The target was a bacterial MmcQ/YjbR family DNA-binding protein: MTGKQFSELALSFPGTETVPHFERIGFKISGRRMFATYLEKDNSCNIFFTPAEQRLFCKMSKSGIYPVPNKWGEKGATTFDLNTVDMSLVREALYSAYNTVLNSFPKK

The starting binder was a nanobody, numbered here sequentially rather than by an antibody scheme: QLQLVESGGGLVQAGGSMRLSCAASRNIGGLLLGWHRQAPGKQRELVAKIVGGDTNNADSVKGRFTISRDNTKNTVYLQMNSLKVEDTAVYYCAAAIFPIGQDYWGQGTQVTVSS

Modelled complex:
Amino acid sequence: MTGKQFSELALSFPGTETVPHFERIGFKISGRRMFATYLEKDNSCNIFFTPAEQRLFCKMSKSGIYPVPNKWGEKGATTFDLNTVDMSLVREALYSAYNTVLNSFPKK
Amino acid sequence: QLQLVESGGGLVQAGGSMRLSCAASRNIGGLLLGWHRQAPGKQRELVAKIVGGDTNNADSVKGRFTISRDNTKNTVYLQMNSLKVEDTAVYYCAAAIFPIGQDYWGQGTQVTVSS
């Protein structure tokens, strides 16, 4: 899938906006943390999962879905190769990460 | 919650060297840290980043610039060698904490490379 398609997909969820993040485009719920980023250089994204979500999605594509190779990867940051991973799987992953952020808002 | 203060900028002759420093107000272990620059009339661009032991440089500065850090001093550095006039810009230190709410930025330091 293209970066334009990825951006449209990520922005299709209610309350989402883009924000600059280093060399990437970040995607966040307004007033909350990022749930994904996009990198144009290699047409990849990072999706920020819980460790449990990360294990689930990494099993679905060993070569196209993998933890970021650093401490953030150990905490759930996960790279998707958008040249190889199917759009329907990317959509499911984005929805999972989006809902985790949406449902994690602290009580008053 | 995280403050970043750059230093070390100034005027330098083309072909020269300069080292920028960025002091953080807290422990920098595990953070994504980087240097960006913005030349007049251009968009801000990533120059170099470091997370854990892994570094990454923009193609335009590869082989000339080196990012490093000293966790005991909560400081990140940019060593700039073989400076060119096109390296003239305001240089900004940046950091991100996982999970990412927002990136944190310093106020910037001017680097001017004269021919």

Every structure and change in binding described below was predicted, and none was measured.

## Round 1: G101->I

The binder's G101, in CDR3, only grazed the target's K28, R32 and R33. After G101->I, predicted binding deteriorated sharply, and the starting design was kept. The variant had no reliable placement on the target, so its contacts could not be read. Glycine is small and unusually flexible, and the loop, in this particular sequence, may have struggled to accommodate a branched side chain.

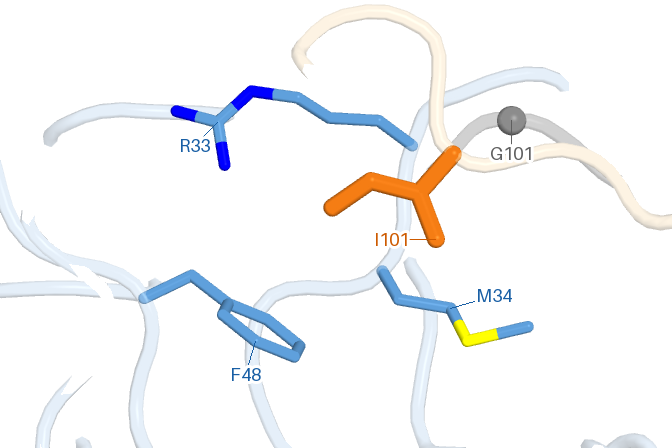
G101->I is overlaid on the earlier design's pose, with the old residue in gray, the new side chain in orange and target residues R33, M34 and F48 in blue. In every panel, a dashed line is a polar contact in that particular model; the description keeps to bonds found in a majority of the models.

## Round 2: G29->D

G29->D added a negative charge to CDR1, at a position with no consistent target contact. The change was likely an improvement, and this variant became the best design so far. The new aspartate formed a salt bridge with the target's K71. Pairing an idle position with a nearby opposite charge probably explained the gain.

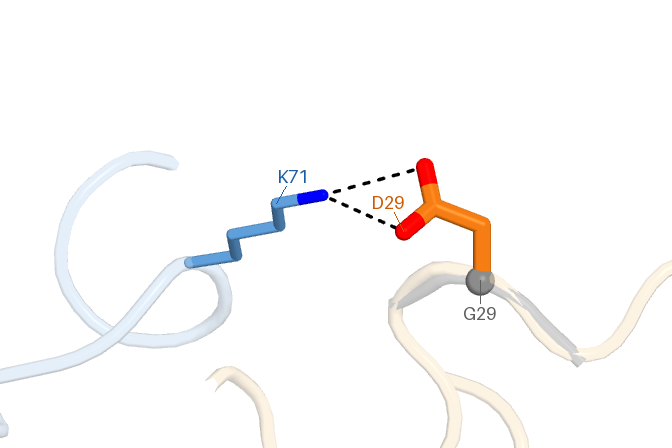
G29->D is shown with the target's K71.

## Round 3: L32->V

L32->V shortened a CDR1 side chain that rested against the target's F22 and W72. When it was introduced, the modelled complex was weaker than that of the best design so far, and leucine stayed. Valine still met both aromatic rings. Being one carbon smaller and branched closer to the backbone, it may have filled the space beside them less snugly.

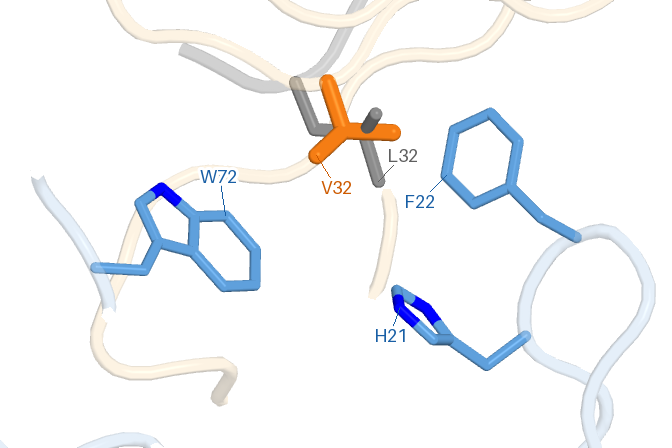
L32->V is shown with the target's H21, F22 and W72.

## Round 4: A96->W

The binder's A96, in CDR3, set its methyl group against the target's W72. Under A96->W, predicted binding was severely impaired, and the change was dropped. No dependable arrangement of the complex emerged. Since alanine already reached the target, there was probably too little room for a two-ring side chain.

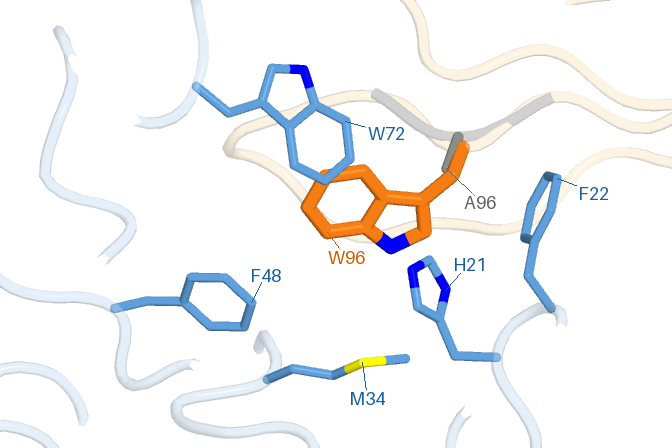
A96->W is overlaid on the earlier design's pose, among target residues H21, F22, M34, F48 and W72.

## Round 5: I100->M

I100->M altered a CDR3 residue that nestled among the target's H21, M34, F48 and W72 and shared a backbone-to-backbone hydrogen bond with that M34. With this change, the binder likely ranked far below the best design so far. Its position on the target became uncertain. Methionine is also hydrophobic, but it is longer and more flexible, which suggested that this site depended on isoleucine's shape.

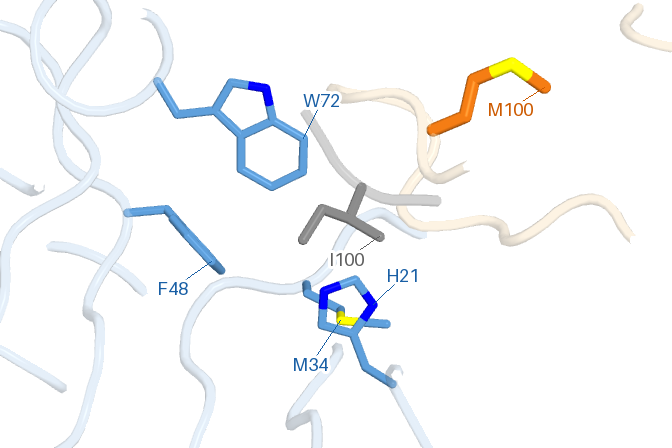
I100->M is overlaid on the earlier design's pose, with target residues H21, M34, F48 and W72.

## Round 6: F98->R and G101->Q

F98->R and G101->Q were made together in CDR3. The phenylalanine had lain against the target's F48, W72, K75 and A77, while the glycine had brushed its K28 and R33. Computed binding deteriorated greatly, and neither change was kept. The variant could not be placed with confidence. Putting a positive charge into a largely nonpolar patch beside a lysine was a plausible cause, but the two effects could not be separated.

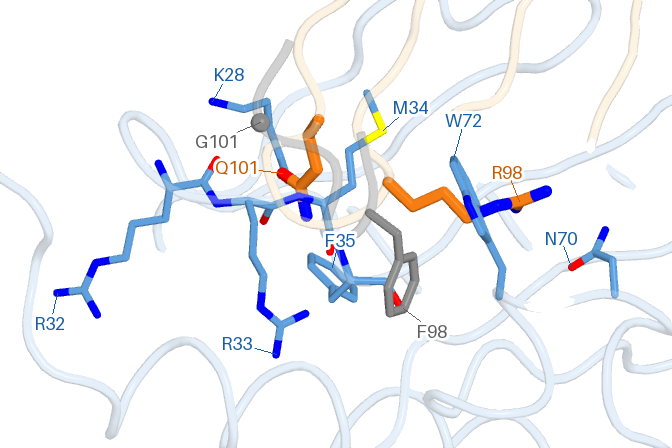
F98->R and G101->Q are overlaid on the earlier design's pose, near target residues including K28, R33, M34 and W72.

## Round 7: F98->Q

F98->Q, made alone, put a neutral polar group in place of the ring that met the target's F48, W72, K75 and A77. It was likely a major setback. Of those four partners, glutamine retained only W72. The binder's D29 also lost its salt bridge, and its G30 lost a backbone hydrogen bond to the target's W72.

New contacts appeared, from the binder's L46 to the target's F22, from its W105 to the target's P20, and from its G101 backbone to that of the target's M34, but they did not compensate. The ring probably helped seat the whole binder.

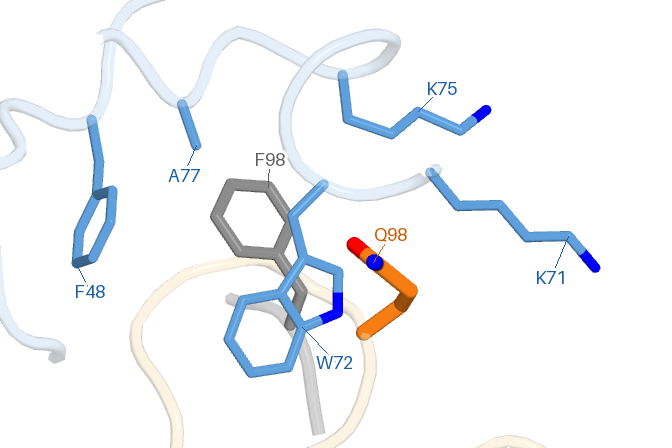
F98->Q is shown with the target's F48, K71, W72, K75 and A77.

## Round 8: L32->T and G34->F

This round combined L32->T and G34->F in CDR1. The leucine had leaned on the target's F22 and W72, and the glycine had just reached that same F22. With both changes introduced, the complex was predicted to be much weaker, and they were discarded. No trustworthy binding geometry was found. Threonine may have given up hydrophobic contact, or phenylalanine may have crowded the target's F22, or both.

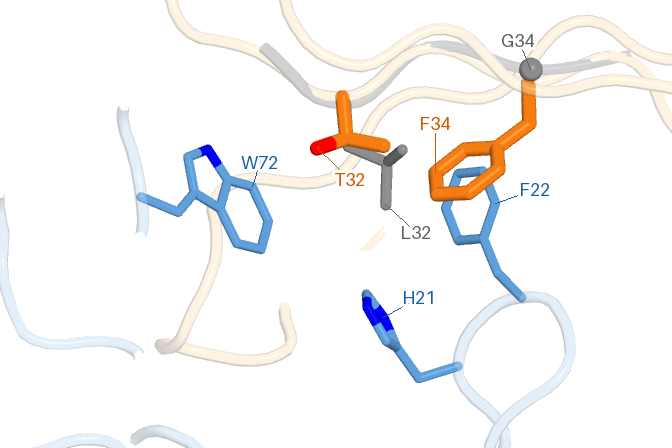
L32->T and G34->F are overlaid on the earlier design's pose, beside target residues H21, F22 and W72.

## Round 9: N56->K and I97->F

N56->K changed a CDR2 residue with no lasting target contact, and I97->F changed a CDR3 residue that skimmed the target's W72. Under the pair, predicted binding was improved, and both joined D29 in the best design so far.

The lysine still had no steady partner, and the phenylalanine remained at the fringe of the target's W72. The differences lay elsewhere: the binder's V51 and D54 now met the target's W72 and N70, respectively, and its framework residue D59 formed a salt bridge with the target's K41. Meanwhile, the binder's A96 eased away from that tryptophan. A small shift in seating may have been responsible, though neither change could be credited alone.

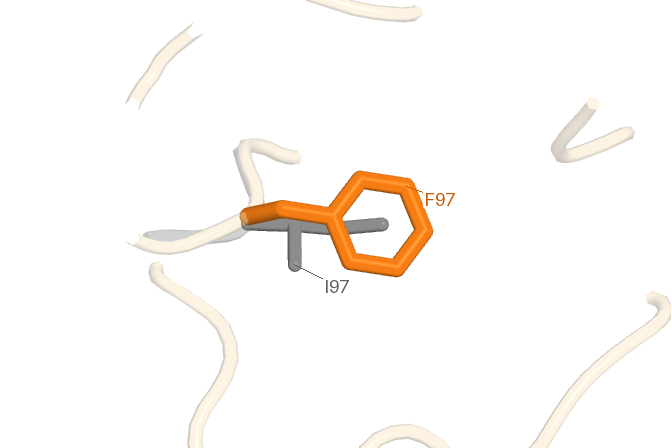
I97->F is shown with no target residue near enough to be drawn.

## Round 10: F98->P

The binder's F98 still touched the target's F48, W72, K75 and A77. With F98->P, the binder likely fell far below the best design so far. Proline reached only the target's W72, as glutamine had. It also restricts the backbone, but the shared loss of contacts pointed to the missing aromatic ring as the simpler explanation.

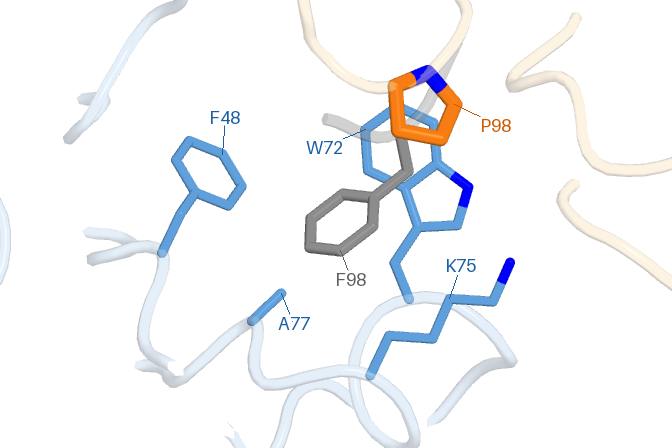
F98->P is shown with the target's F48, W72, K75 and A77.

## Round 11: G101->I

G101->I was now made in a binder carrying D29, K56 and F97, where the glycine lightly touched the target's K28, R32 and R33. Predicted binding improved, and the change was carried forward. Isoleucine lay against the target's R33 and K107, while the binder's D54 lost contact with the target's N70.

Arginine and lysine have hydrocarbon stems beneath their charged tips, and these probably offered a surface for the isoleucine. Because the same change had fared badly in round 1, one or more of the intervening changes apparently allowed it to fit. A substitution's value can depend on the rest of the sequence.

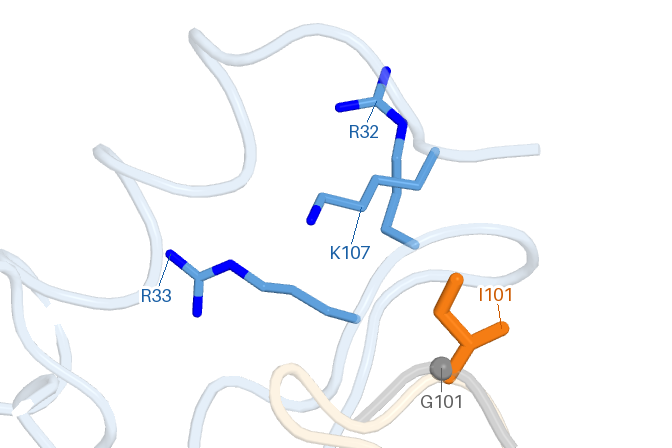
G101->I is shown with the target's R32, R33 and K107.

## Round 12: I100->Y

I100->Y put an aromatic ring at the CDR3 position surrounded by the target's H21, M34, F48 and W72. It was likely a large setback. Tyrosine kept the backbone hydrogen bond and added a hydrogen bond to the target's H21, but no longer met its F48. The binder's A96 regained the target's W72, while its D29 and F98 lost the target's K71 and A77, respectively. The larger ring probably displaced the binder, costing more than the new contacts supplied.

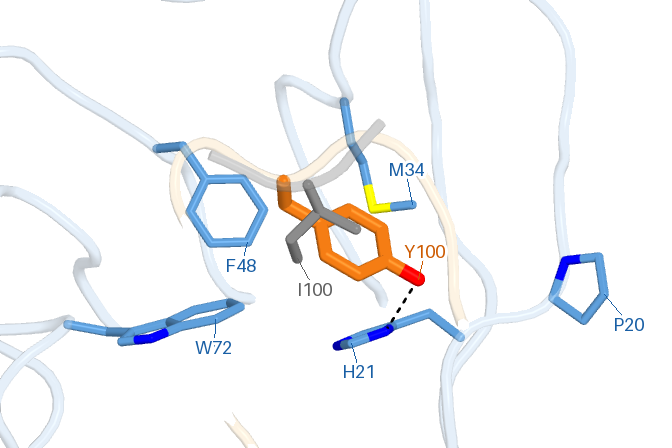
I100->Y is shown with the target's P20, H21, M34, F48 and W72.

## Round 13: A95->S

A95->S added a hydroxyl to a CDR3 residue in only marginal contact with the target's F22. When it was introduced, the modelled complex was much weaker, so alanine stayed. Serine touched the target just as lightly, but the binder's V51 lost the target's N70 and W72, and its A94 lost the target's F22. The binder's A96, F98 and I101 picked up the target's W72, G76 and M34, respectively. Local contacts did not explain so large a drop; a polar group at the base of CDR3 may have shifted the loop.

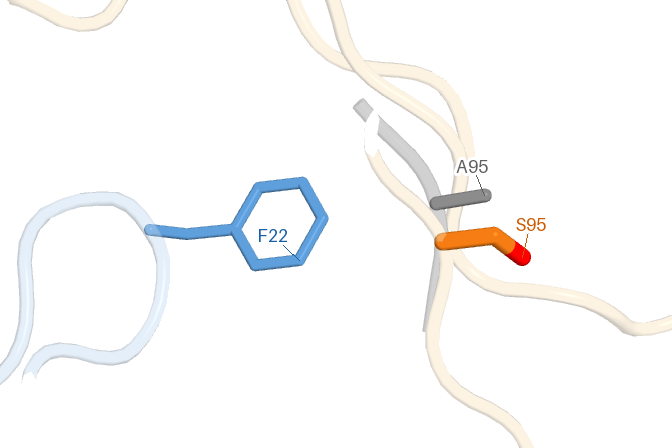
A95->S is shown with the target's F22.

## Round 14: V51->N

The binder's V51, in CDR2, sat against the target's N70 and W72. Under V51->N, binding was expected to be badly impaired, and valine was retained. The complex had no well-defined structure to inspect. Asparagine is similar in size but polar, so the loss of a hydrophobic partner for the tryptophan was a likely reason.

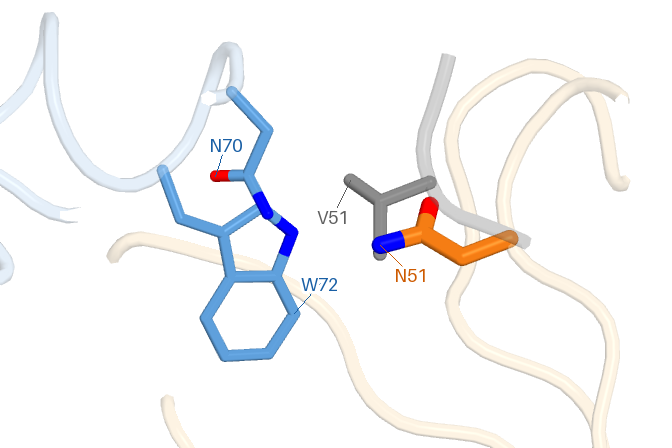
V51->N is shown with the target's N70 and W72.

## Round 15: I100->W and I101->Q

I100->W and I101->Q replaced neighboring CDR3 residues. The first had contacted the target's H21, M34, F48 and W72, and the second its R33 and K107. With both changes, the binder likely ranked far beneath the best design so far. Where it would sit was unclear. Tryptophan may have been too bulky, in keeping with the tyrosine result, although glutamine could also have contributed.

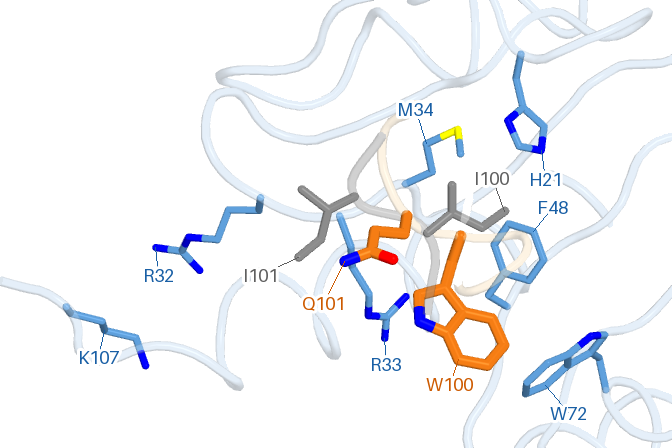
I100->W and I101->Q are shown with target residues including H21, R33, M34, F48, W72 and K107.

## Round 16: V51->F and A96->F

V51->F and A96->F introduced rings into CDR2 and CDR3. The valine had met the target's N70 and W72, while the alanine by now only skirted its H21, F22 and W72. Computed binding deteriorated steeply, and the pair was dropped. No convincing placement remained. Either ring, or both, may have overfilled the space around the target's W72.

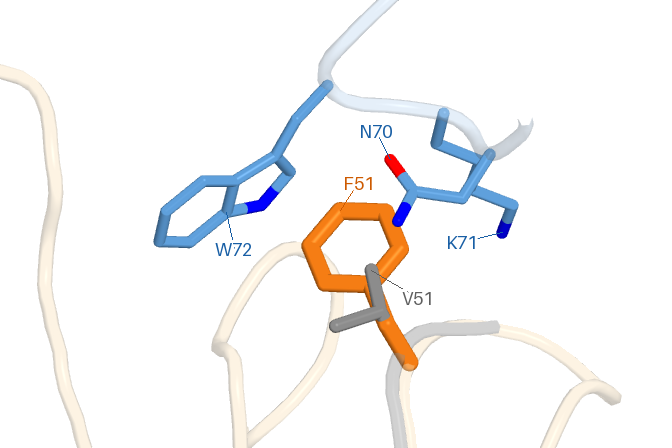
V51->F is overlaid on the earlier design's pose, with target residues N70, K71 and W72.

## Round 17: A95->L

A95->L placed a larger hydrophobic side chain where the binder's alanine had grazed the target's F22. It was likely a severe setback and was not kept. The prediction gave no reliable contacts. Since both serine and leucine fared poorly, this position probably needed to be both small and nonpolar, perhaps to support the shape of CDR3.

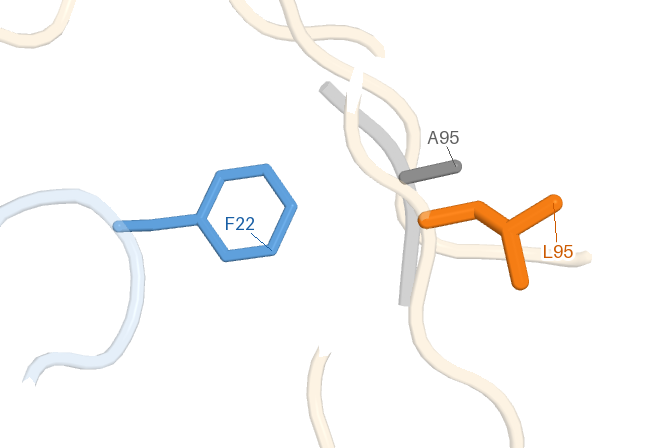
A95->L is shown with the target's F22.

## The final design

The best design overall carried G29->D, N56->K, I97->F and G101->I. It was predicted to bind far better than the starting design, with a confidently modelled interface.

Its sequence was: QLQLVESGGGLVQAGGSMRLSCAASRNIDGLLLGWHRQAPGKQRELVAKIVGGDTKNADSVKGRFTISRDNTKNTVYLQMNSLKVEDTAVYYCAAAFFPIIQDYWGQGTQVTVSS

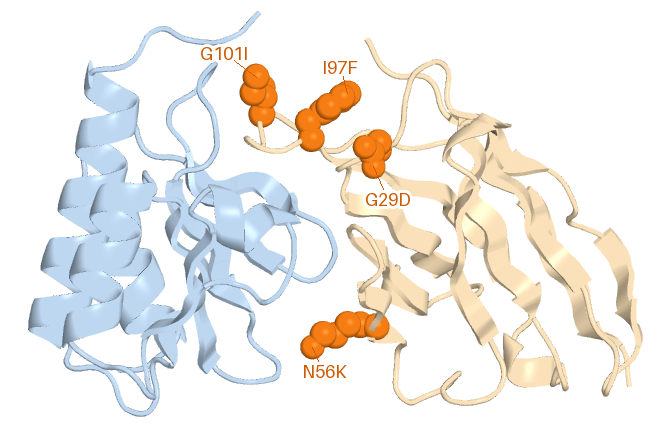
The whole final complex is shown with the target in pale blue, the binder in pale orange and the side chains that differ from the start as orange spheres.

## What the predictions favored

The predictions favored a close hydrophobic fit around the target's H21, F22, M34, F48 and W72. The binder's CDR3 carried much of it, with an aromatic phenylalanine at 98 and a compact, branched isoleucine at 100, whose backbone bonded to the target's M34. Leucine at binder position 32 and valine at 51 added nonpolar cover for the target's W72. Hydrogen bonds from the binder's G30 and D103, and contacts from its H36 and A94 to the target's F22, completed this center, though those positions were never varied.

At the edges, the favored design paired opposite charges: the binder's D29, D59 and K49 met the target's K71, K41 and E23, respectively, with only the first tested directly. Isoleucine at binder position 101 suited the target's R33 and K107, but helped only in the design that already held the other retained changes.

The predictions argued against removing the ring at binder position 98, lengthening or enlarging the side chain at 100, shortening it at 32 or making it polar at 51. They also favored leaving alanine at 95 and 96, where light contact with the target did not appear to mean spare room.